The target is a TIGR02444 family protein from Agarivorans.

Target sequence: MISKSCLVPEMQTIADSFWHYSEQVYSRPEVKKLCLWLQEQHTRNVNLLLWLSFCQQQRWTVNLELLLSQINNSEQKITEFRRYRKKMKPYLSETQYHLLLKHELKLERRQQQLLVLSQQRHPGRQTADVALTNYLNQADASAQYLATMNLAILDGKLHS

Starting minibinder: QNLAALSPGQRRHVNRIIRLAARALDSGDDDDFDELADLLASSSDDDDDDYDFARSFSSDDDQ

Co-folded model of the target and the binder:
Amino acid sequence: MISKSCLVPEMQTIADSFWHYSEQVYSRPEVKKLCLWLQEQHTRNVNLLLWLSFCQQQRWTVNLELLLSQINNSEQKITEFRRYRKKMKPYLSETQYHLLLKHELKLERRQQQLLVLSQQRHPGRQTADVALTNYLNQADASAQYLATMNLAILDGKLHS
Amino acid sequence: QNLAALSPGQRRHVNRIIRLAARALDSGDDDDFDELADLLASSSDDDDDDYDFARSFSSDDDQ
């Protein structure tokens, strides 16, 4: 049975690049701290934050409201699964717990695929920096976020 | 394994979740992911807002 994923080959290539970008920037402590702060203080979705900075690098436009609507159900499912995994950790073998972690990571990756599909089919007219400003509701917060992400990418290139 | 600390009903539920999680990983089929999500949605109404993306994204760490 083949997955119901709607990604054609070029969209799958974009999704793989986005996943790699995410791994690269999120390996940086300053990126983790900033994303966790935005998540905790403002209930922001980290995959969407990562997507907006990725789109900014690609110079792609987005439709922020559509992106939010497309991931809402996925976010509820990830949240419920994560809560279950944490609750059950004391009762699971290490192999079972690792399986749940792998499943959860796959859910995150599938949410990234929804973001790619939504933008590629309906790119909208907002530049990514404008969309981020609207999402964070503060222009200086979005500028700080984008600067942090761009420095993480530049630093990776200089030290690779 | 600490499954013996759970009731028989709880153990069946956990084992079903594990089986469905493995099946969804193997197939990649949206229907398999949806079946697991539906099972979890029916099992809890607790309002737990402890949301932490950073731990989900790290495959090695659940501290």
């Amino acid at each position: 049975m083949i997955s119901k994923s709607c990604l054609v080959p070029e969209m799958q290539t974009i999704a793989d690049s986005f996943w790699h970008y995410s791994e690269q920037v999120y390996s940086r402590p300053e990126v983790k701290k900033l994303c966790l702060w935005l998540q905790e203080q403002h209930t922001r979705n980290v995959n969407l934050l990562l997507w907006l900075s990725f789109c900014q690098q690609q110079r792609w436009t987005v439709n922020l409201e559509l992106l939010l609507s497309q991931i809402n159900n996925s976010e509820q499912k990830i949240t419920e699964f994560r809560r279950y995994r944490k609750k059950m950790k004391p009762y699971l073998s290490e192999t079972q717990y690792h399986l749940l972690l792998k499943h959860e990571l796959k859910l995150e990756r599938r949410q990234q695929q929804l973001l790619v599909l939504s933008q590629q089919r309906h790119p909208g007219r907002q530049t990514a920096d404008v969309a981020l400003t609207n999402y964070l509701n503060q222009a200086d917060a979005s500028a700080q976020y984008l600067a942090t992400m761009n420095l993480a990418i530049l630093d990776g290139k200089l030290h690779s | 394994q600490n499954l013996a600390a759970l009731s028989p009903g709880q153990r069946r539920h956990v084992n079903r979740i594990i089986r469905l999680a493995a099946r969804a990983l193997d197939s990649g089929d949206d229907d398999d992911f949806d079946e697991l999500a539906d099972l979890l949605a029916s099992s809890s109404d607790d309002d737990d807002d402890d949301y932490d993306f950073a731990r989900s994204f790290s495959s090695d760490d659940d501290q």

All structures and binding effects described here are predicted, not measured.

The first variant is Ala21→Leu + Ala24→Ile + Asp50→Asn. Ala21 rests against target His103, which Ala24 grazes, and Asp50 brushes target Lys86. The predicted effect is strongly negative, and no reliable complex emerges. Position 21 may lack room for leucine, although the replacements cannot be judged separately. The starting design remains the incumbent.

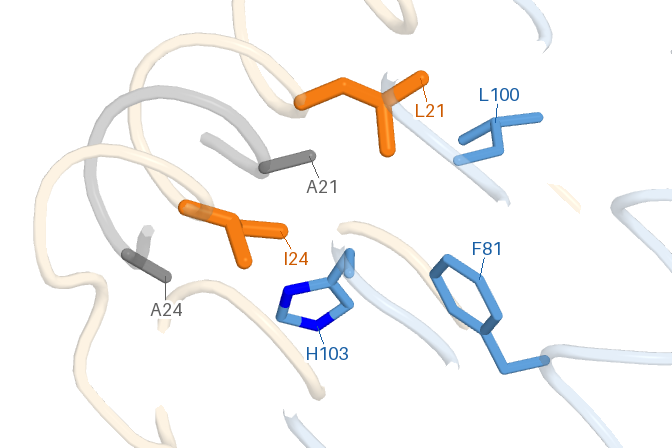
Ala21→Leu + Ala24→Ile near target Phe81 and His103, with old side chains gray, new ones orange and target residues blue. These views use one predicted model apiece and draw its polar contacts as dashes; the description keeps to bonds found in a majority of the models.

In Ile18→Leu + Leu40→Val + Asp49→Glu, the original isoleucine meets target Gln96 and Leu100, the leucine meets target Phe81 and Tyr84, and the aspartate has no lasting partner. This variant is a better predicted binder and becomes the incumbent. The binder shifts: Leu18 keeps the same partners, Val40 adds target Glu80, and binder Val14 and Ser43 reach target Tyr84 as His13 withdraws. Reshaped aliphatic side chains may seat the helices better.

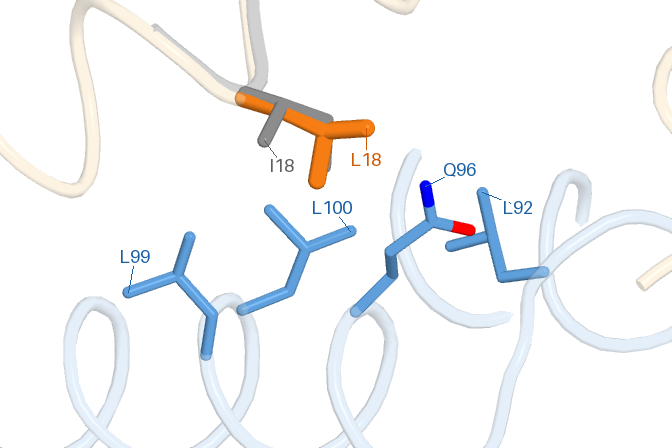
Ile18→Leu beside target Gln96, Leu99 and Leu100.

Gln1→Asp + Ala41→Ser + Ser58→Tyr alters a contact with target Leu92 and glancing ones with target Glu80 (from Ala41) and Tyr26 and Lys32 (from Ser58). Predicted binding is essentially unchanged, so the incumbent stays. Asp1 and Ser41 hydrogen-bond to target Gln96 and Glu80 respectively, and Tyr58 meets target Tyr26. Such bonds may only repay the cost of displacing water.

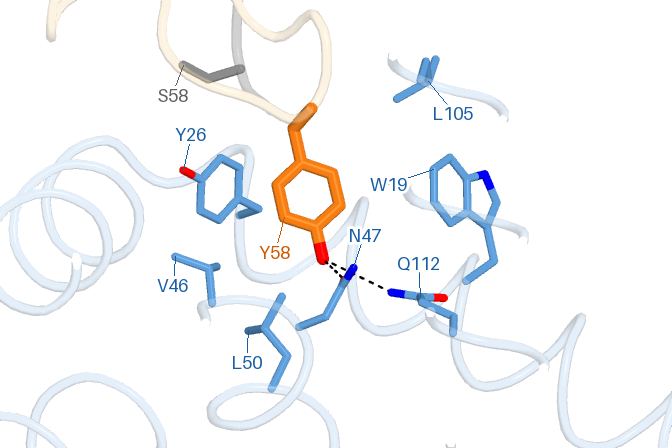
Ser58→Tyr near target Trp19 and Tyr26, with the old binder superimposed on the new pose.

Next comes Leu6→Lys + Phe53→Tyr + Phe57→Leu. Leu6 lies against target Tyr91, Phe53 is unengaged, and Phe57 occupies a target patch including Trp19, Tyr26, Val46 and Leu50. The variant is predicted to bind far more weakly. It has no dependable placement, so lost hydrophobic packing is only a possible cause.

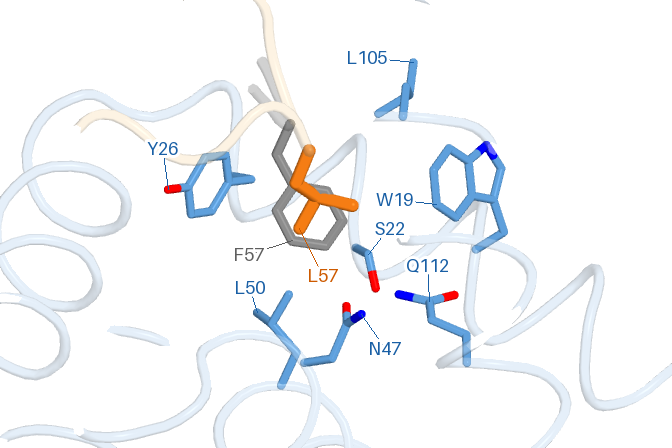
Phe57→Leu among target Trp19, Tyr26 and Leu50.

Before Leu3→Asp + Ala37→Asp + Asp60→Glu, Leu3 skims target Tyr91, Leu92 and Gln96, Ala37 touches target Lys77, and Asp60 is free. The combination is predicted to diminish binding greatly. Asp37 takes over the salt bridge to target Lys77 from binder Asp34, and binder Ser43 leaves target Tyr84. A carboxylate may be costly in this closely packed spot, even when paired.

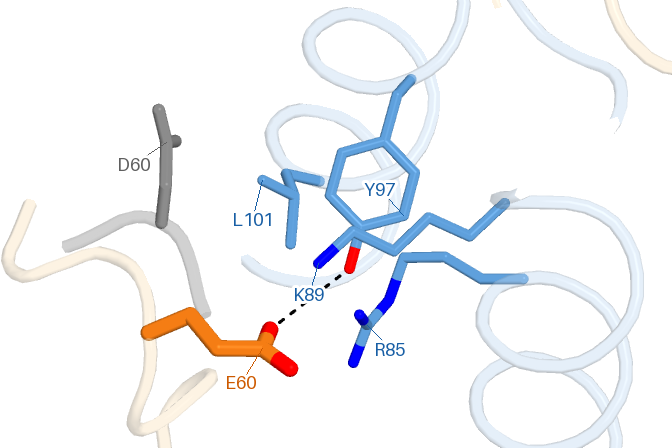
Asp60→Glu near target Lys89 and Tyr97.

Asn2→Phe + Gly28→Arg + Ala41→Tyr changes a residue hydrogen-bonded backbone to backbone with target Tyr91, along with residues just reaching target Arg110 and Glu80. The result is a much poorer predicted binder, with no trustworthy pose. Added bulk, or repulsion between arginines, could be responsible.

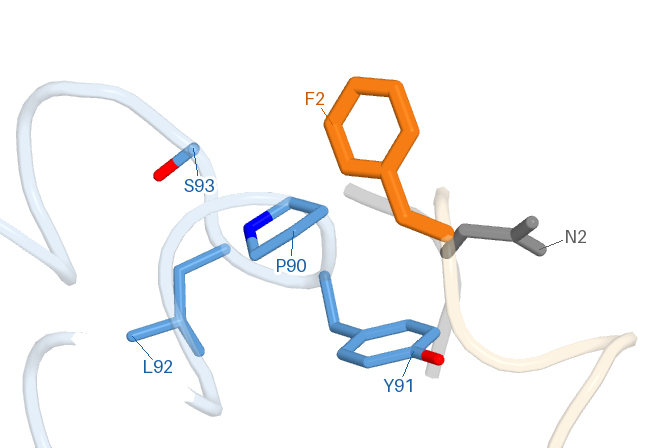
Asn2→Phe beside target Pro90 and Tyr91.

In Ala22→Arg + Asp34→Lys + Ser56→Ile, the outgoing alanine touches target Leu99, the aspartate pairs with target Lys77, and the serine grazes target Arg82 and Glu108. The predicted effect is neutral, and nothing is kept. Arg22 retains its partner, the salt bridge disappears, and Ile56 meets target Val46 and Glu108. The bridge seems either dispensable or offset by new packing.

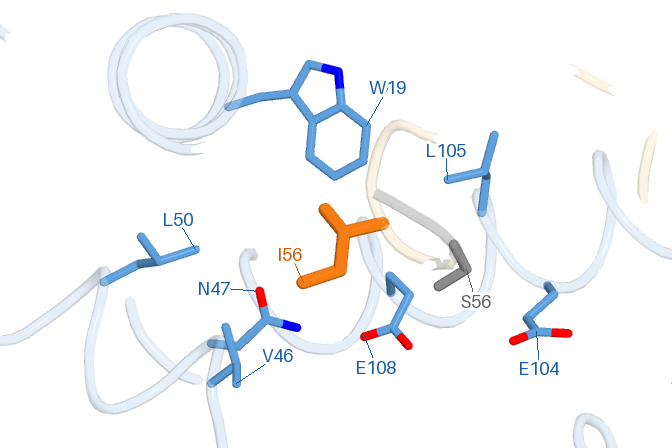
Ser56→Ile near target Val46 and Glu108.

Leu18→Ile + Ala22→Glu + Ala54→Ser involves contacts with target Gln96 and Leu100 (from Leu18), Leu99 (from Ala22) and, faintly, Gln39 (from Ala54). Much weaker binding is predicted. Ile18 and Glu22 keep those partners, but binder Val14 and Ser43 lose target Tyr84. Isoleucine's branching near the backbone may undo the earlier reseating, though glutamate beside a leucine could also hurt.

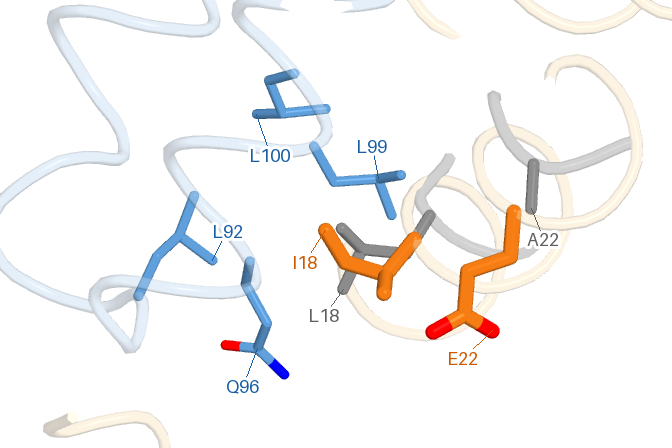
Leu18→Ile + Ala22→Glu facing target Gln96, Leu99 and Leu100.

Asn2→Phe + Ala21→Val + Ser43→Gln replaces partners of target Tyr91, His103 and Tyr84, respectively. Its predicted effect is sharply negative. Phe2 lies against target Tyr91, Gln43 makes only slight contact, and Val21 adds target Phe81 and Leu99, while binder Val14 and Ala22 lose packing. As with leucine, extra volume at position 21 may displace the helix.

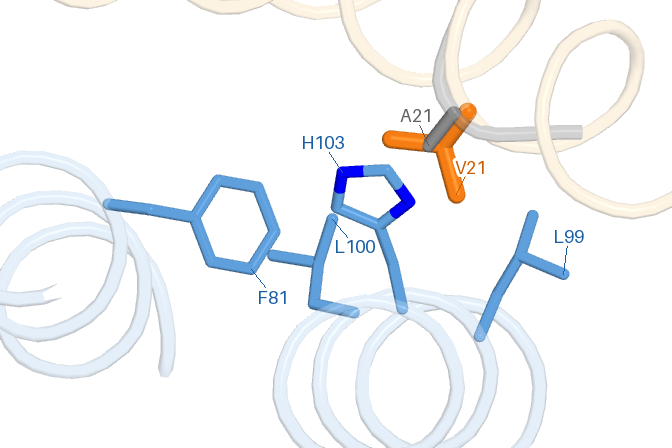
Ala21→Val among target Phe81, Leu99 and His103.

Asp34→Pro + Phe57→Tyr + Asp61→Tyr acts on the salt bridge to target Lys77, the packing around target Tyr26, and Asp61's bonds to target Lys89 and Tyr97. This is a far poorer predicted binder. Both salt bridges vanish, although Tyr57 hydrogen-bonds to target Asn47 and Tyr61 finds target His98. Proline may also distort the binder's second helix.

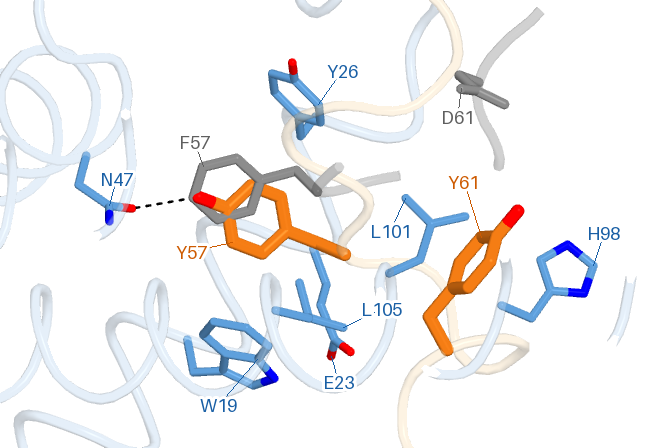
Phe57→Tyr + Asp61→Tyr near target Tyr26, Asn47 and His98.

With Asn2→Ser + Leu25→Ala + Asp46→Ala, the contacts concerned are Asn2's backbone bond to target Tyr91 and Leu25's packing across target Lys102, His103 and Lys106; Asp46 has none. The replacements are predicted to diminish binding severely, leaving no credible complex. Alanine is plausibly too short to cover leucine's patch.

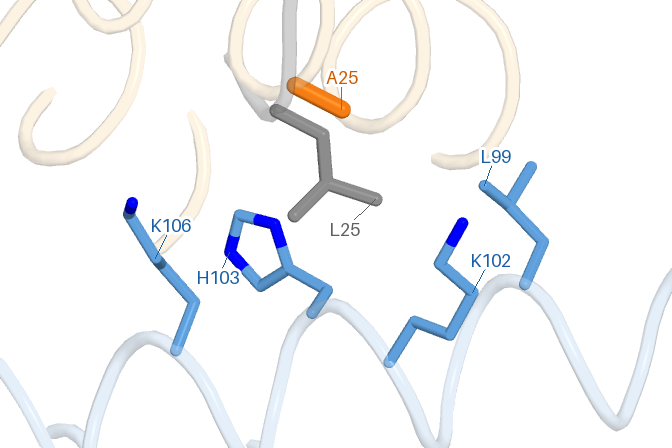
Leu25→Ala, superimposed on the earlier pose, beside target Lys102, His103 and Lys106.

His13→Gln + Tyr51→Phe + Phe57→Pro exchanges a histidine grazing target Tyr84, an unengaged tyrosine, and the ring lodged near target Tyr26. Predicted binding hardly moves, and the incumbent stands. Pro57 leaves the patch, while binder Asn2 bonds to the backbone of target Pro90 and binder Asp48 pairs with target Arg83. Phe57 appears less essential than its contacts suggest, perhaps because the tail can rearrange.

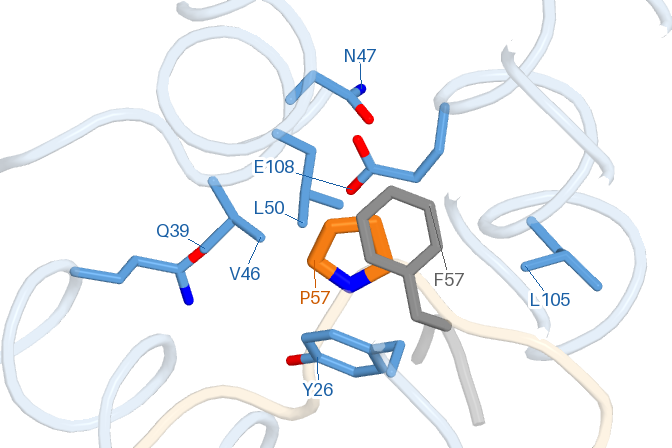
Phe57→Pro near target Tyr26, Val46 and Leu50.

Asp46→Ala + Arg55→Tyr + Gln63→Ala replaces residues without steady partners. The predicted effect is negligible and the variant is set aside, although Tyr55 meets target Tyr26, Val46 and Glu108 and hydrogen-bonds to target Asn47. Tolerance of Ala46 here points to position 2 or 25 in the earlier variant containing it.

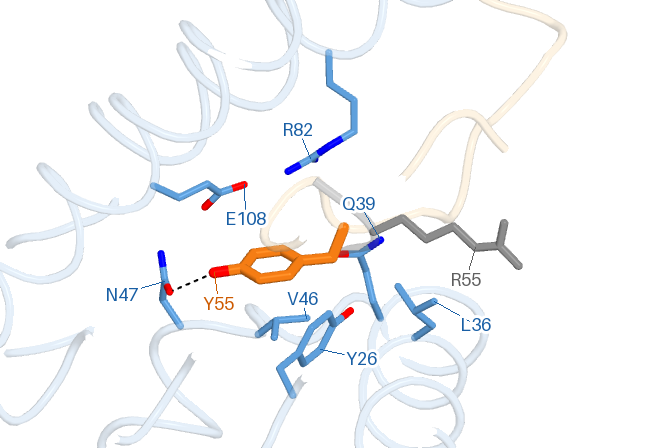
Arg55→Tyr beside target Tyr26, Val46 and Asn47.

In Gln1→Asp + Ile17→Val + Phe53→Trp, the glutamine starts against target Leu92, the isoleucine against target Tyr84, and the phenylalanine free. The variant is predicted to bind more tightly and becomes the incumbent. Asp1 adds target Ser93 and a hydrogen bond to target Gln96, Val17 keeps its partner, and Trp53 reaches target Glu40. Binder Leu3 and His13 engage target Tyr91 and Tyr84. Several of these gains accompanied Asp1 before without benefit, so Val17 or Trp53 may contribute.

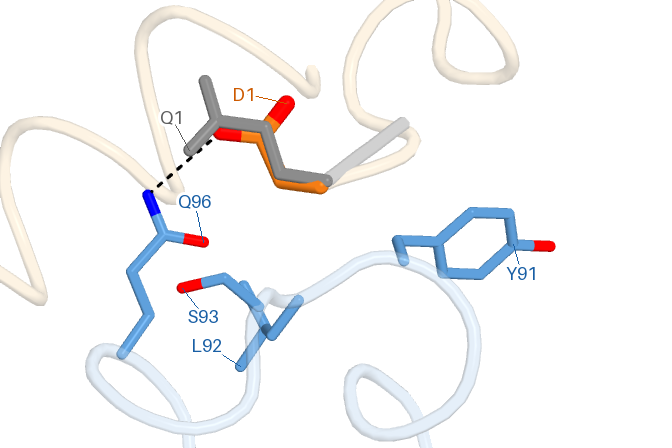
Gln1→Asp beside target Leu92, Ser93 and Gln96.

Ser44→Leu + Asp45→Glu + Tyr51→Phe concerns the periphery: Ser44 brushes target Arg83, Asp45 is free, and Tyr51 brushes target Thr79. Binding is predicted to stay level, and the incumbent is retained. Only Leu44 engages, against target Glu80 and Arg83, whose charged surface probably offers little hydrophobic reward.

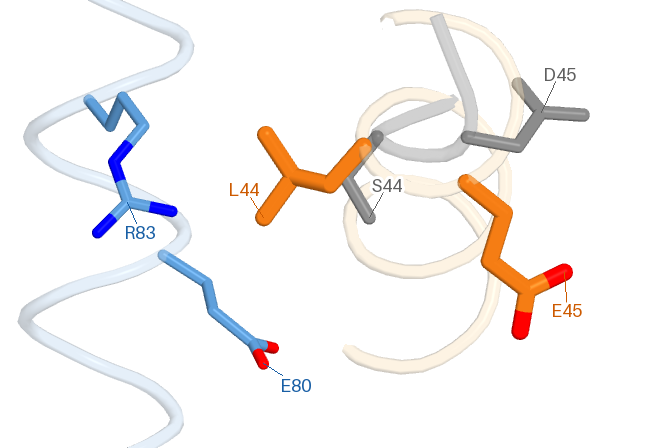
Ser44→Leu + Asp45→Glu near target Glu80 and Arg83.

Asp1→Gln + Val17→Ala + Ala37→Asp changes partners of target Gln96, Tyr84 and Lys77, respectively. A large negative effect is predicted. Gln1 lacks the hydrogen bond, and Ala17 keeps its contact. Asp37 bonds to target His103, which loses binder Ala21 and Leu25, suggesting that the carboxylate disrupts central packing.

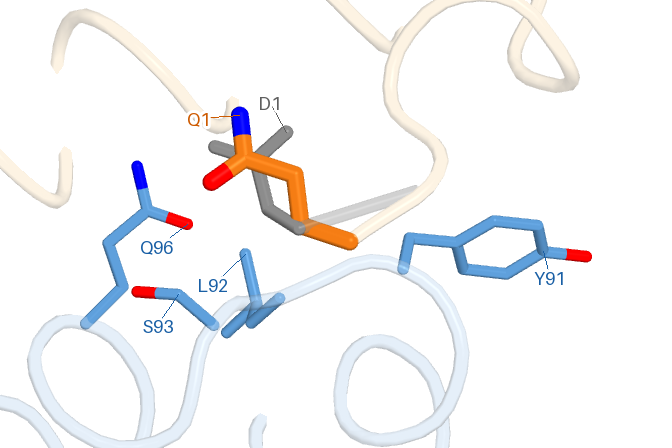
Asp1→Gln near target Leu92, Ser93 and Gln96.

Before Leu18→Ile + Phe33→Leu + Ser56→Ala, Leu18 meets target Gln96, Leu99 and Leu100, Phe33 spans target His103, Lys106, Leu107 and Arg110, and Ser56 makes only glancing contacts. The variant is predicted to bind much more weakly. Ile18 loses target Leu99, and Leu33 loses target Leu107 and Arg110. New salt bridges from binder Asp34 and Asp38 apparently cannot replace that packing.

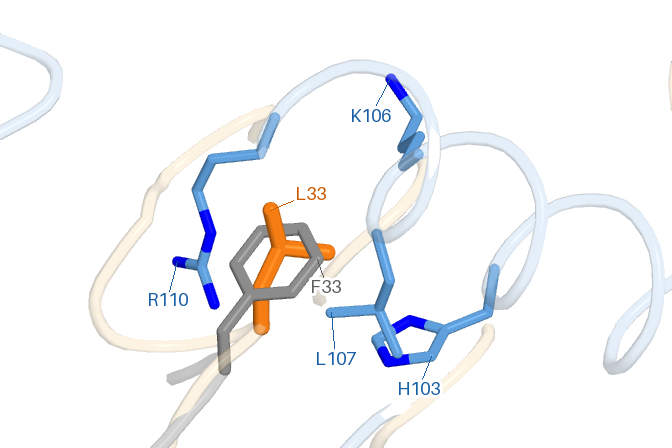
Phe33→Leu facing target His103, Lys106, Leu107 and Arg110.

Leu25→Tyr + Ser56→Ala + Asp62→Ala alters the leucine covering target Lys102, His103 and Lys106, plus two lightly engaged tail residues. It yields a markedly poorer predicted binder. Tyr25 moves toward target Leu99 and hydrogen-bonds to target Lys102, while binder Val14, Leu18 and Ala21 lose packing. The ring may fit poorly, though Ala56 is not cleared of blame.

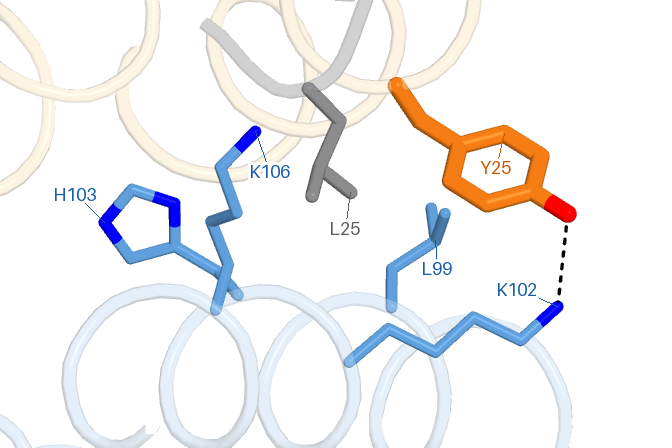
Leu25→Tyr beside target Leu99, Lys102 and His103.

The best design overall carries Gln1→Asp + Ile17→Val + Ile18→Leu + Leu40→Val + Asp49→Glu + Phe53→Trp. It is a better predicted binder than the start, with a confidently modelled interface.

Final sequence: DNLAALSPGQRRHVNRVLRLAARALDSGDDDDFDELADLVASSSDDDDEDYDWARSFSSDDDQ

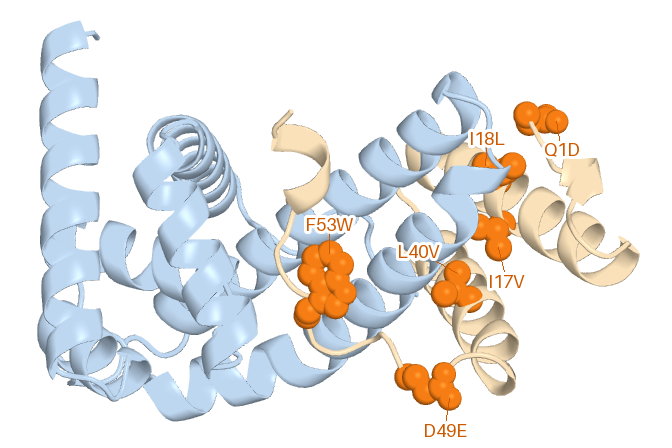
The final complex, with target pale blue, binder pale orange and replaced side chains as orange spheres.

The predictions favor a closely fitted nonpolar face on the binder's two helices, though no replacement is tested alone. That means leucine rather than isoleucine at 18 against target Leu99 and Leu100, leucine at 25 and phenylalanine at 33 around target His103 and Lys106, and valines at 14, 17 and 40 around target Tyr84. Alanine is preferred at 21 and 37. In the opening loop, the favored arrangement has Asp1 bonding to target Gln96, with Asn2 and Leu6 holding target Tyr91. The tail is more forgiving, and extra contacts there often bring no predicted gain. The predictions argue against bulk at 21, a carboxylate at 37, proline at 34, shrinking 25 or 33, and trading central packing for hydrogen bonds or salt bridges.